Designing an antibody Fv against a Lactobacillus helix-turn-helix regulator

A proline at the end of a loop, just before a helix begins, is the landmark of this site on a helix-turn-helix transcriptional regulator from Lactobacillus. The structures and binding effects described here may be plausible, but all are computed and none is measured.

Target sequence: MDRTNLKNYLKDNYENDQDFAKDFVQCSLNVNTGIAIINLRKKMGLTREEFARYVNMPQATILQIEQGDVDVTTDLLVKLATASKQHIEINFSPIFDE

Starting Fv: VH: EVQLQQSGAEVVRSGASVKLSCTASGFSITDYDMHWVKQRPEKGLEWIGWINSKGNTQYVPKFQGKATMTADTSSNTAYLQLSSLTSEDTAVYYCNAMGTGKYSAFAYWGQGTLVTVSA VL: DIVMTQSQKFMSTSVGDRVSITCKASQNVLSFVAWYQQKPGQSPKLMIYSAKKRFTGVPDRFTGSGSGTDFTLTISNMQSEDLADYFCQQDLSYPLTFGAGTKLELK

Binder residues are labelled VH or VL and numbered sequentially along each chain, not by an antibody scheme. In the starting model, VH M98 and VL Y94 both touch that proline, target P58. CDR-H3 lies along the following helix, while CDR-L1 reaches across to target D75 and L76.

Round 1. Problem: VL L30, in CDR-L1, rests against target D75 and L76. What does VL L30->Y do? Solution: Predicted binding is essentially unchanged, so leucine stays. The tyrosine keeps both contacts, reaches target K79 and hydrogen-bonds to the backbone of D75, while VH D33 loses its hydrogen bond to target Q59. The gains and the loss may simply cancel.

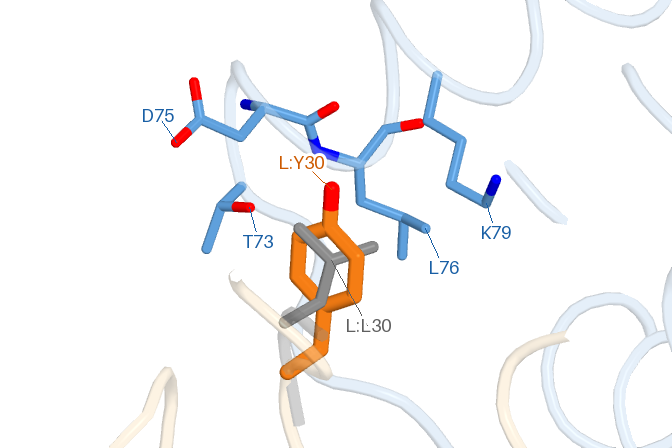
VL L30->Y near target T73, D75, L76 and K79, with the old side chain in gray, the new one in orange and target residues in blue. The close-ups each come from a single predicted structure, whose polar contacts are dashed; the discussion ignores those that don't recur across predictions.

Round 2. Problem: VH Y103, in CDR-H3, only grazes target A60. What happens when VH Y103->F removes its hydroxyl? Solution: Predicted binding is improved, and this becomes the best design so far. The phenylalanine brushes target A60 and Q64, and VH D33 now sits near target E49, a like charge that would normally be unfavorable. These contacts do not explain the gain.

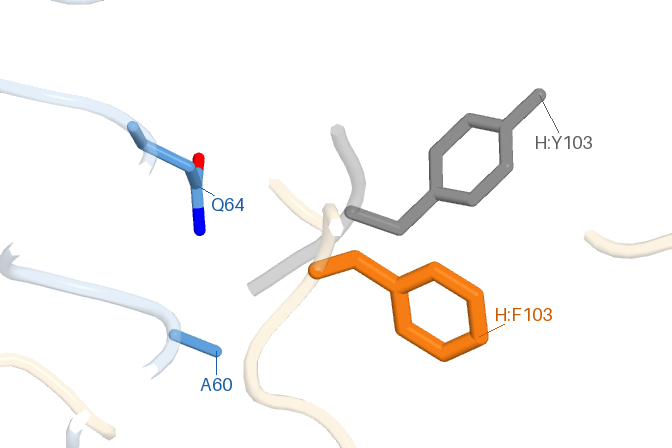
VH Y103->F beside target A60 and Q64.

Round 3. Problem: VH S104, also in CDR-H3, sits against target A60. How does VH S104->R fare? Solution: It comes out behind in the prediction and is dropped. The model gives no reliable placement for this variant, so no new contacts can be described. A long, charged side chain probably fits poorly where a small one lies so close to the helix.

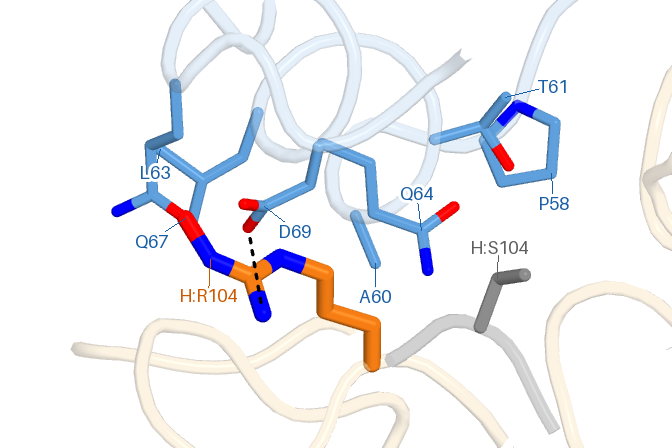
VH S104->R with the surrounding target residues, including A60, T61, Q64 and D69.

Round 4. Problem: VH G99, in CDR-H3, makes only glancing contact with target A60. What is the effect of VH G99->P? Solution: Predicted affinity falls, and glycine is retained. The proline touches A60 just as faintly, so the cause may lie within the loop. Proline restricts the backbone and could exclude a shape that glycine allows.

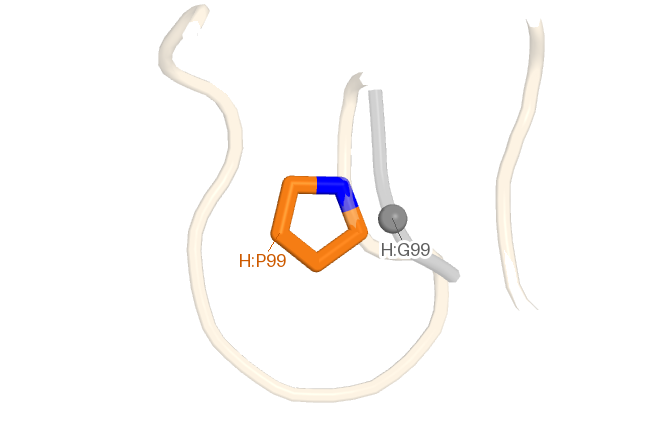
VH G99->P, with no target residue near enough to be drawn.

Round 5. Problem: In the best design so far, VL L30 leans on target L76. What does VL L30->F bring? Solution: Predicted binding is stronger, and the mutation is carried forward. The ring covers both target D75 and L76, and nearby VL F32 picks up target I65. A broader nonpolar surface seems to suit this patch. Tyrosine offers a similar ring without the benefit in round 1, perhaps because its hydroxyl is costly to take out of water.

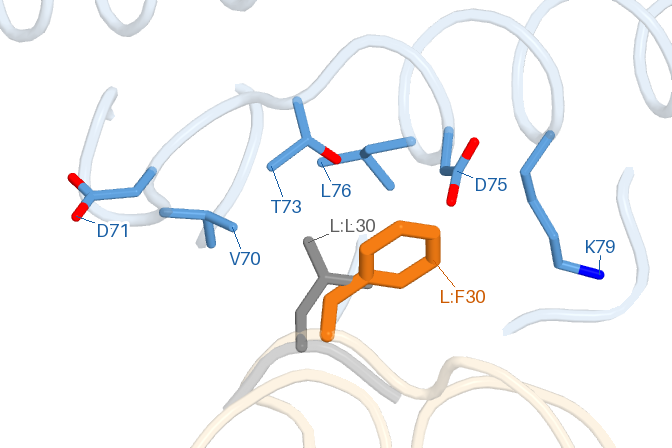
VL L30->F among target residues including V70, D75, L76 and K79.

Round 6. Problem: VL F32, in CDR-L1, nestles among target T61, I65 and V70. What follows from VL F32->Y? Solution: Predicted binding is greatly reduced, and phenylalanine stays. No dependable bound arrangement emerges for the variant. The original ring occupies a largely nonpolar patch, where an added hydroxyl plausibly finds neither room nor a hydrogen-bond partner.

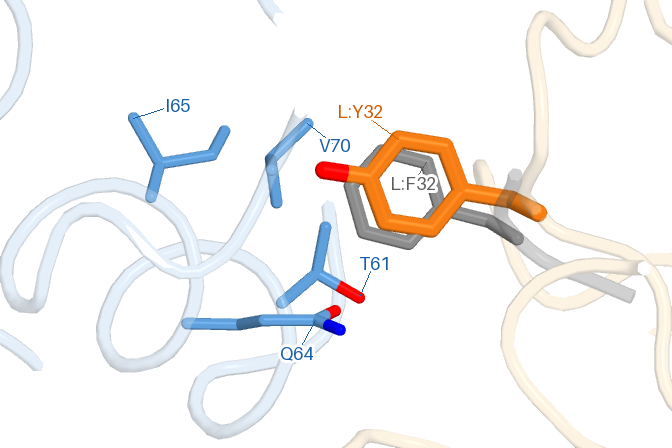
VL F32->Y with target T61, Q64, I65 and V70.

Round 7. Problem: VH S104 touches target A60 and Q64 and hydrogen-bonds to Q64. How does VH S104->L compare? Solution: The mutation is expected to hurt and is not kept. Leucine contacts the same residues but cannot make the side-chain hydrogen bond, and a new salt bridge between VL K53 and target D69 does not make up the difference. Together with the arginine result, this suggests that the position has little room for bulk.

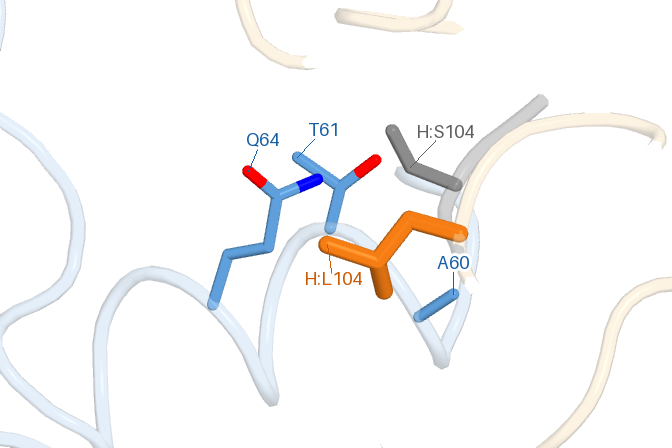
VH S104->L next to target A60, T61 and Q64.

Round 8. Problem: VH F103 just brushes target A60. What if VH F103->Y restores the original residue, now that VL F30 is present? Solution: The prediction is about level, and phenylalanine remains. Tyrosine makes the same faint contact, and VH D33 regains its hydrogen bond to target Q59. The advantage of phenylalanine in round 2 does not reappear, so it may be modest or depend on the rest of the design.

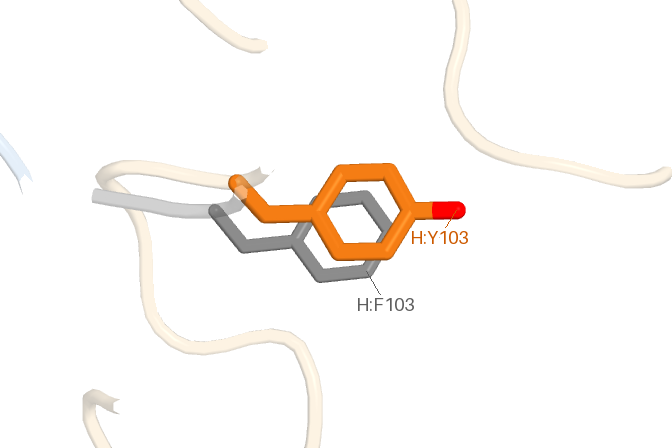
VH F103->Y, with no target residue close enough to appear.

Round 9. Problem: VL D91, in CDR-L3, hydrogen-bonds to target T61 through its backbone. What does VL D91->N do by removing the charge while keeping the shape? Solution: Predicted affinity rises, giving a new best design so far. The backbone bond persists, and the visible changes are in CDR-H3. VH S104 now touches and hydrogen-bonds to target T61, and its bond to target Q64 passes from side chain to backbone. A neutral amide may let the neighboring loop settle against the helix more comfortably than a carboxylate does.

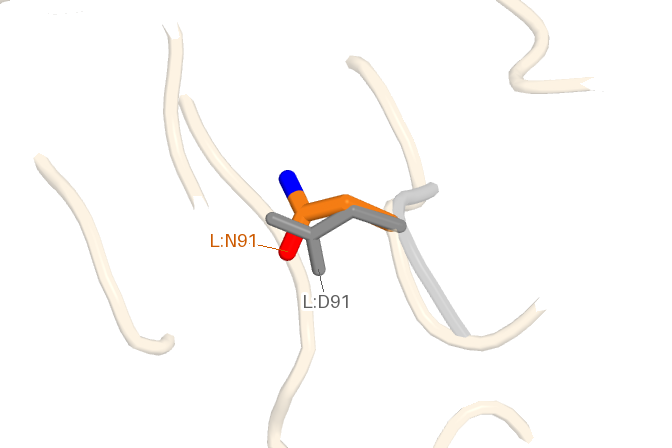
VL D91->N, with no target residue within drawing range.

Round 10. Problem: VH S104 now contacts target A60 and T61, hydrogen-bonds to T61 and makes a backbone bond to target Q64. What is the result of VH S104->A? Solution: Predicted binding stays about the same, so serine is kept. Alanine gives up the hydrogen bond to T61 but preserves the other contacts. Small size appears to matter more here than the hydroxyl, which fits the arginine and leucine results.

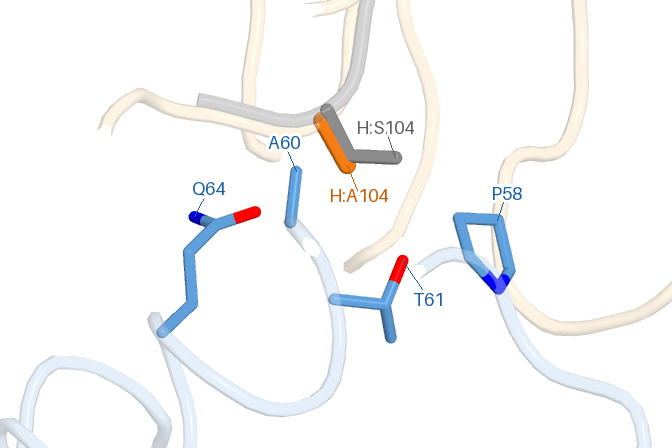
VH S104->A beside target P58, A60, T61 and Q64.

Round 11. Problem: VL Y94, in CDR-L3, lies along target N56, M57 and P58, with its backbone hydrogen-bonded to N56. How does VL Y94->M fare? Solution: It comes out neither ahead nor behind in the prediction, and tyrosine stays. Methionine retains the backbone bonds and the contacts with target N56 and P58, though not M57. Elsewhere, VH N56 loses touch with target R53. A flexible nonpolar side chain can apparently stand in for the ring.

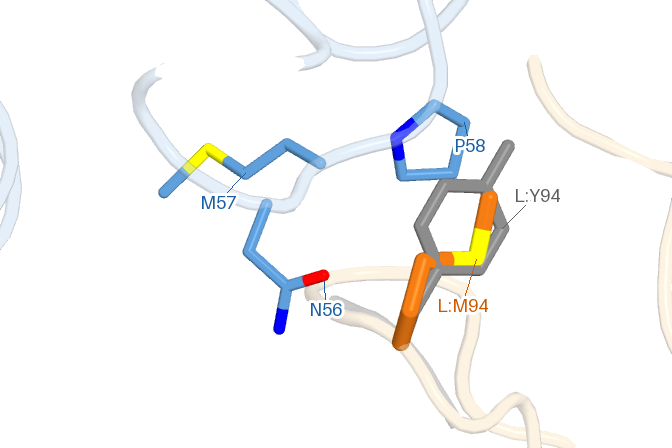
VL Y94->M along target N56, M57 and P58.

Round 12. Problem: VH W50, in CDR-H2, rests against target R53, while VL Y94 covers target N56, M57 and P58. What happens with VH W50->F/VL Y94->G? Solution: Predicted binding is weaker, and neither mutation is kept. VH F50 has no lasting contact with the target, and VL G94 retains only the backbone bonds to target N56. VH N52 gains contact with target E49 and VL L96 with target P58, evidently too little to compensate. Lost side-chain surface is the likely cause, but the share of each mutation is unknown.

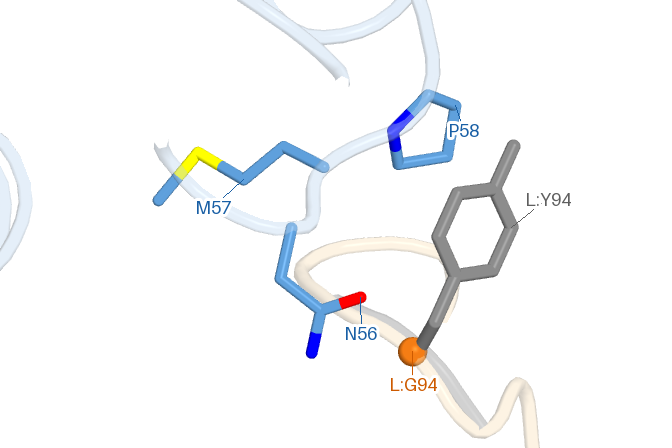
The VL Y94->G mutation of this pair, with target N56, M57 and P58.

Round 13. Problem: VL L92, in CDR-L3, lies against target K79. What does VL L92->M change? Solution: Predicted binding is reduced, so leucine is retained. Methionine keeps K79 and also reaches target M57, while VH N56 loses contact with target R53. That same loss is tolerated in round 11, so the contacts give no clear explanation. The more flexible side chain may cost more to hold in place.

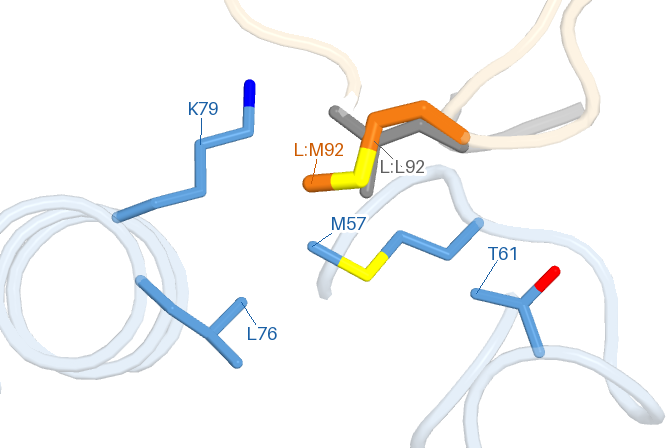
VL L92->M near target M57, T61, L76 and K79.

Round 14. Problem: VL N91 binds target T61 through a backbone hydrogen bond. What is the effect of VL N91->G? Solution: The design comes out behind in the prediction, and asparagine stays. Glycine still makes the backbone bond, but VH S104 loses contact with target A60. As in round 9, a change here shows up in CDR-H3, suggesting that a neutral side chain at this position helps support that loop.

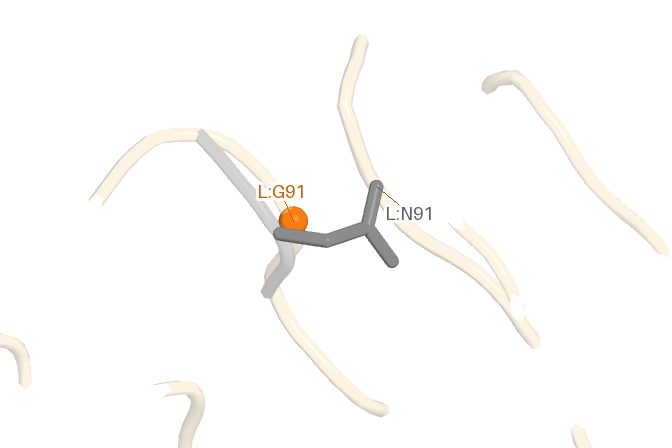
VL N91->G, with no target residue near enough to be shown.

Round 15. Problem: VH F103 lightly touches target A60 and Q64. What does VH F103->Y do with VL N91 in place? Solution: Predicted binding is essentially unchanged, and phenylalanine is retained. Tyrosine grazes only A60. VH S104 loses its close contact with target T61 and its backbone bond to Q64, and VL F32 also loses Q64. That these losses cost so little is a reason for caution in reading individual modelled contacts.

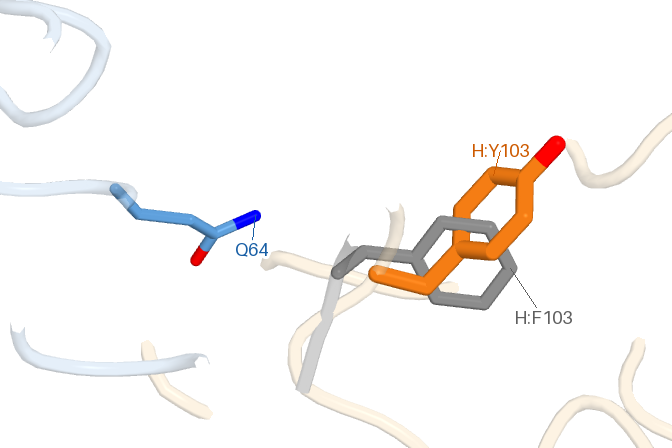
VH F103->Y beside target Q64.

Round 16. Problem: In CDR-H3, VH G101 skims target L63, while VH S104 contacts target A60 and T61 and hydrogen-bonds to T61 and, through its backbone, to Q64. How does VH G101->E/VH S104->A fare? Solution: The pair is expected to help, and both mutations enter the best design so far. Alanine behaves as in round 10, and the glutamate makes no stable target contact. VH K102 now lies against target L63 and forms a backbone hydrogen bond to target Q67, VH F103 settles onto Q64, and VH T100 leaves target Q59. Since alanine alone makes no difference, the glutamate probably contributes by reshaping the loop, although it may need the alanine to do so.

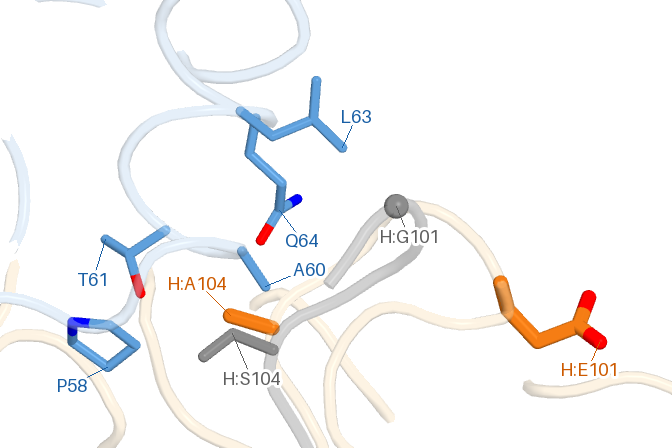
VH G101->E/VH S104->A with target residues including A60, T61, L63 and Q64.

Round 17. Problem: VL L96, in CDR-L3, has only slight contact with target P58. What follows from VL L96->P? Solution: Predicted affinity falls sharply, and the mutation is discarded. The proline has no consistent target contact, and the losses spread into the other chain. VH W50 leaves target R53, VH Q58 loses its hydrogen bond to target N56, and VH K102 leaves target L63. This position typically lies where the variable domains meet, so proline may distort CDR-L3 and shift the VH loops beside it.

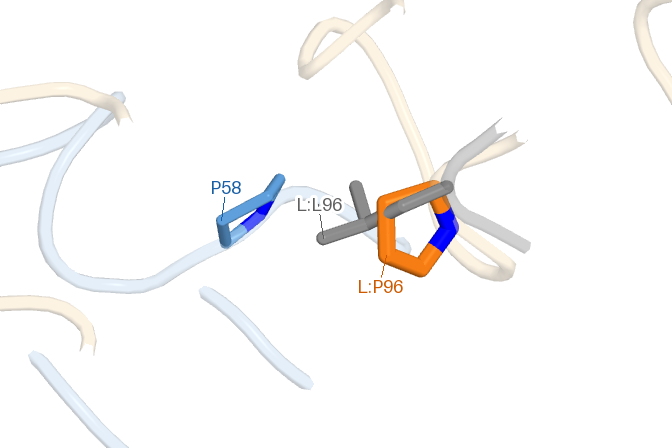
VL L96->P near target P58.

The best design overall is the one from round 16, which carries VH G101->E/Y103->F/S104->A and VL L30->F/D91->N. Its predicted binding is far stronger than that of the starting Fv, and its interface is modelled with confidence.

Final Fv: VH: EVQLQQSGAEVVRSGASVKLSCTASGFSITDYDMHWVKQRPEKGLEWIGWINSKGNTQYVPKFQGKATMTADTSSNTAYLQLSSLTSEDTAVYYCNAMGTEKFAAFAYWGQGTLVTVSA VL: DIVMTQSQKFMSTSVGDRVSITCKASQNVFSFVAWYQQKPGQSPKLMIYSAKKRFTGVPDRFTGSGSGTDFTLTISNMQSEDLADYFCQQNLSYPLTFGAGTKLELK

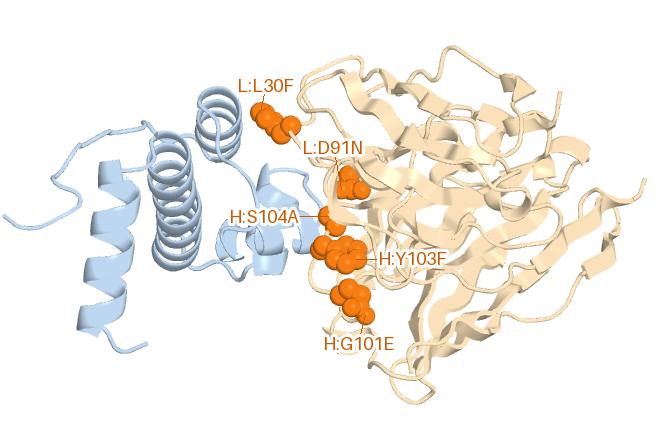
The whole final complex, with the target in pale blue, the binder in pale orange and the side chains that differ from the start as orange spheres.

What does this target want from a binder? The predictions favor nonpolar cover from the light chain: phenylalanine at VL 32 against target T61, Q64, I65 and V70, phenylalanine at VL 30 over D75, L76 and K79, and leucine at VL 92 beside K79. Along the target loop from N56 to P58, they favor backbone hydrogen bonds from VL 94 together with a sizeable side chain, either tyrosine or methionine. At VL 91, whose backbone holds target T61, neutral asparagine is preferred to aspartate or glycine.

In the heavy chain, the predictions favor a small residue, alanine or serine, at VH 104 against target A60 and T61. Glutamate at VH 101, paired with that alanine, accompanies a loop shape that brings VH K102 to target L63 and Q67, while the preference for phenylalanine over tyrosine at VH 103 is uncertain. The modelled interface also draws on VH M98 at target P58 and A60, VH W50 and N56 at target R53, and hydrogen bonds from VH N52, VH Q58, VL N28 and VL S50, though none of these is tested alone.

The predictions argue most strongly against a hydroxyl on the VL 32 ring and proline at VL 96. They also disfavor bulk at VH 104, proline at VH 99, methionine at VL 92, and shrinking VH 50 and VL 94 together.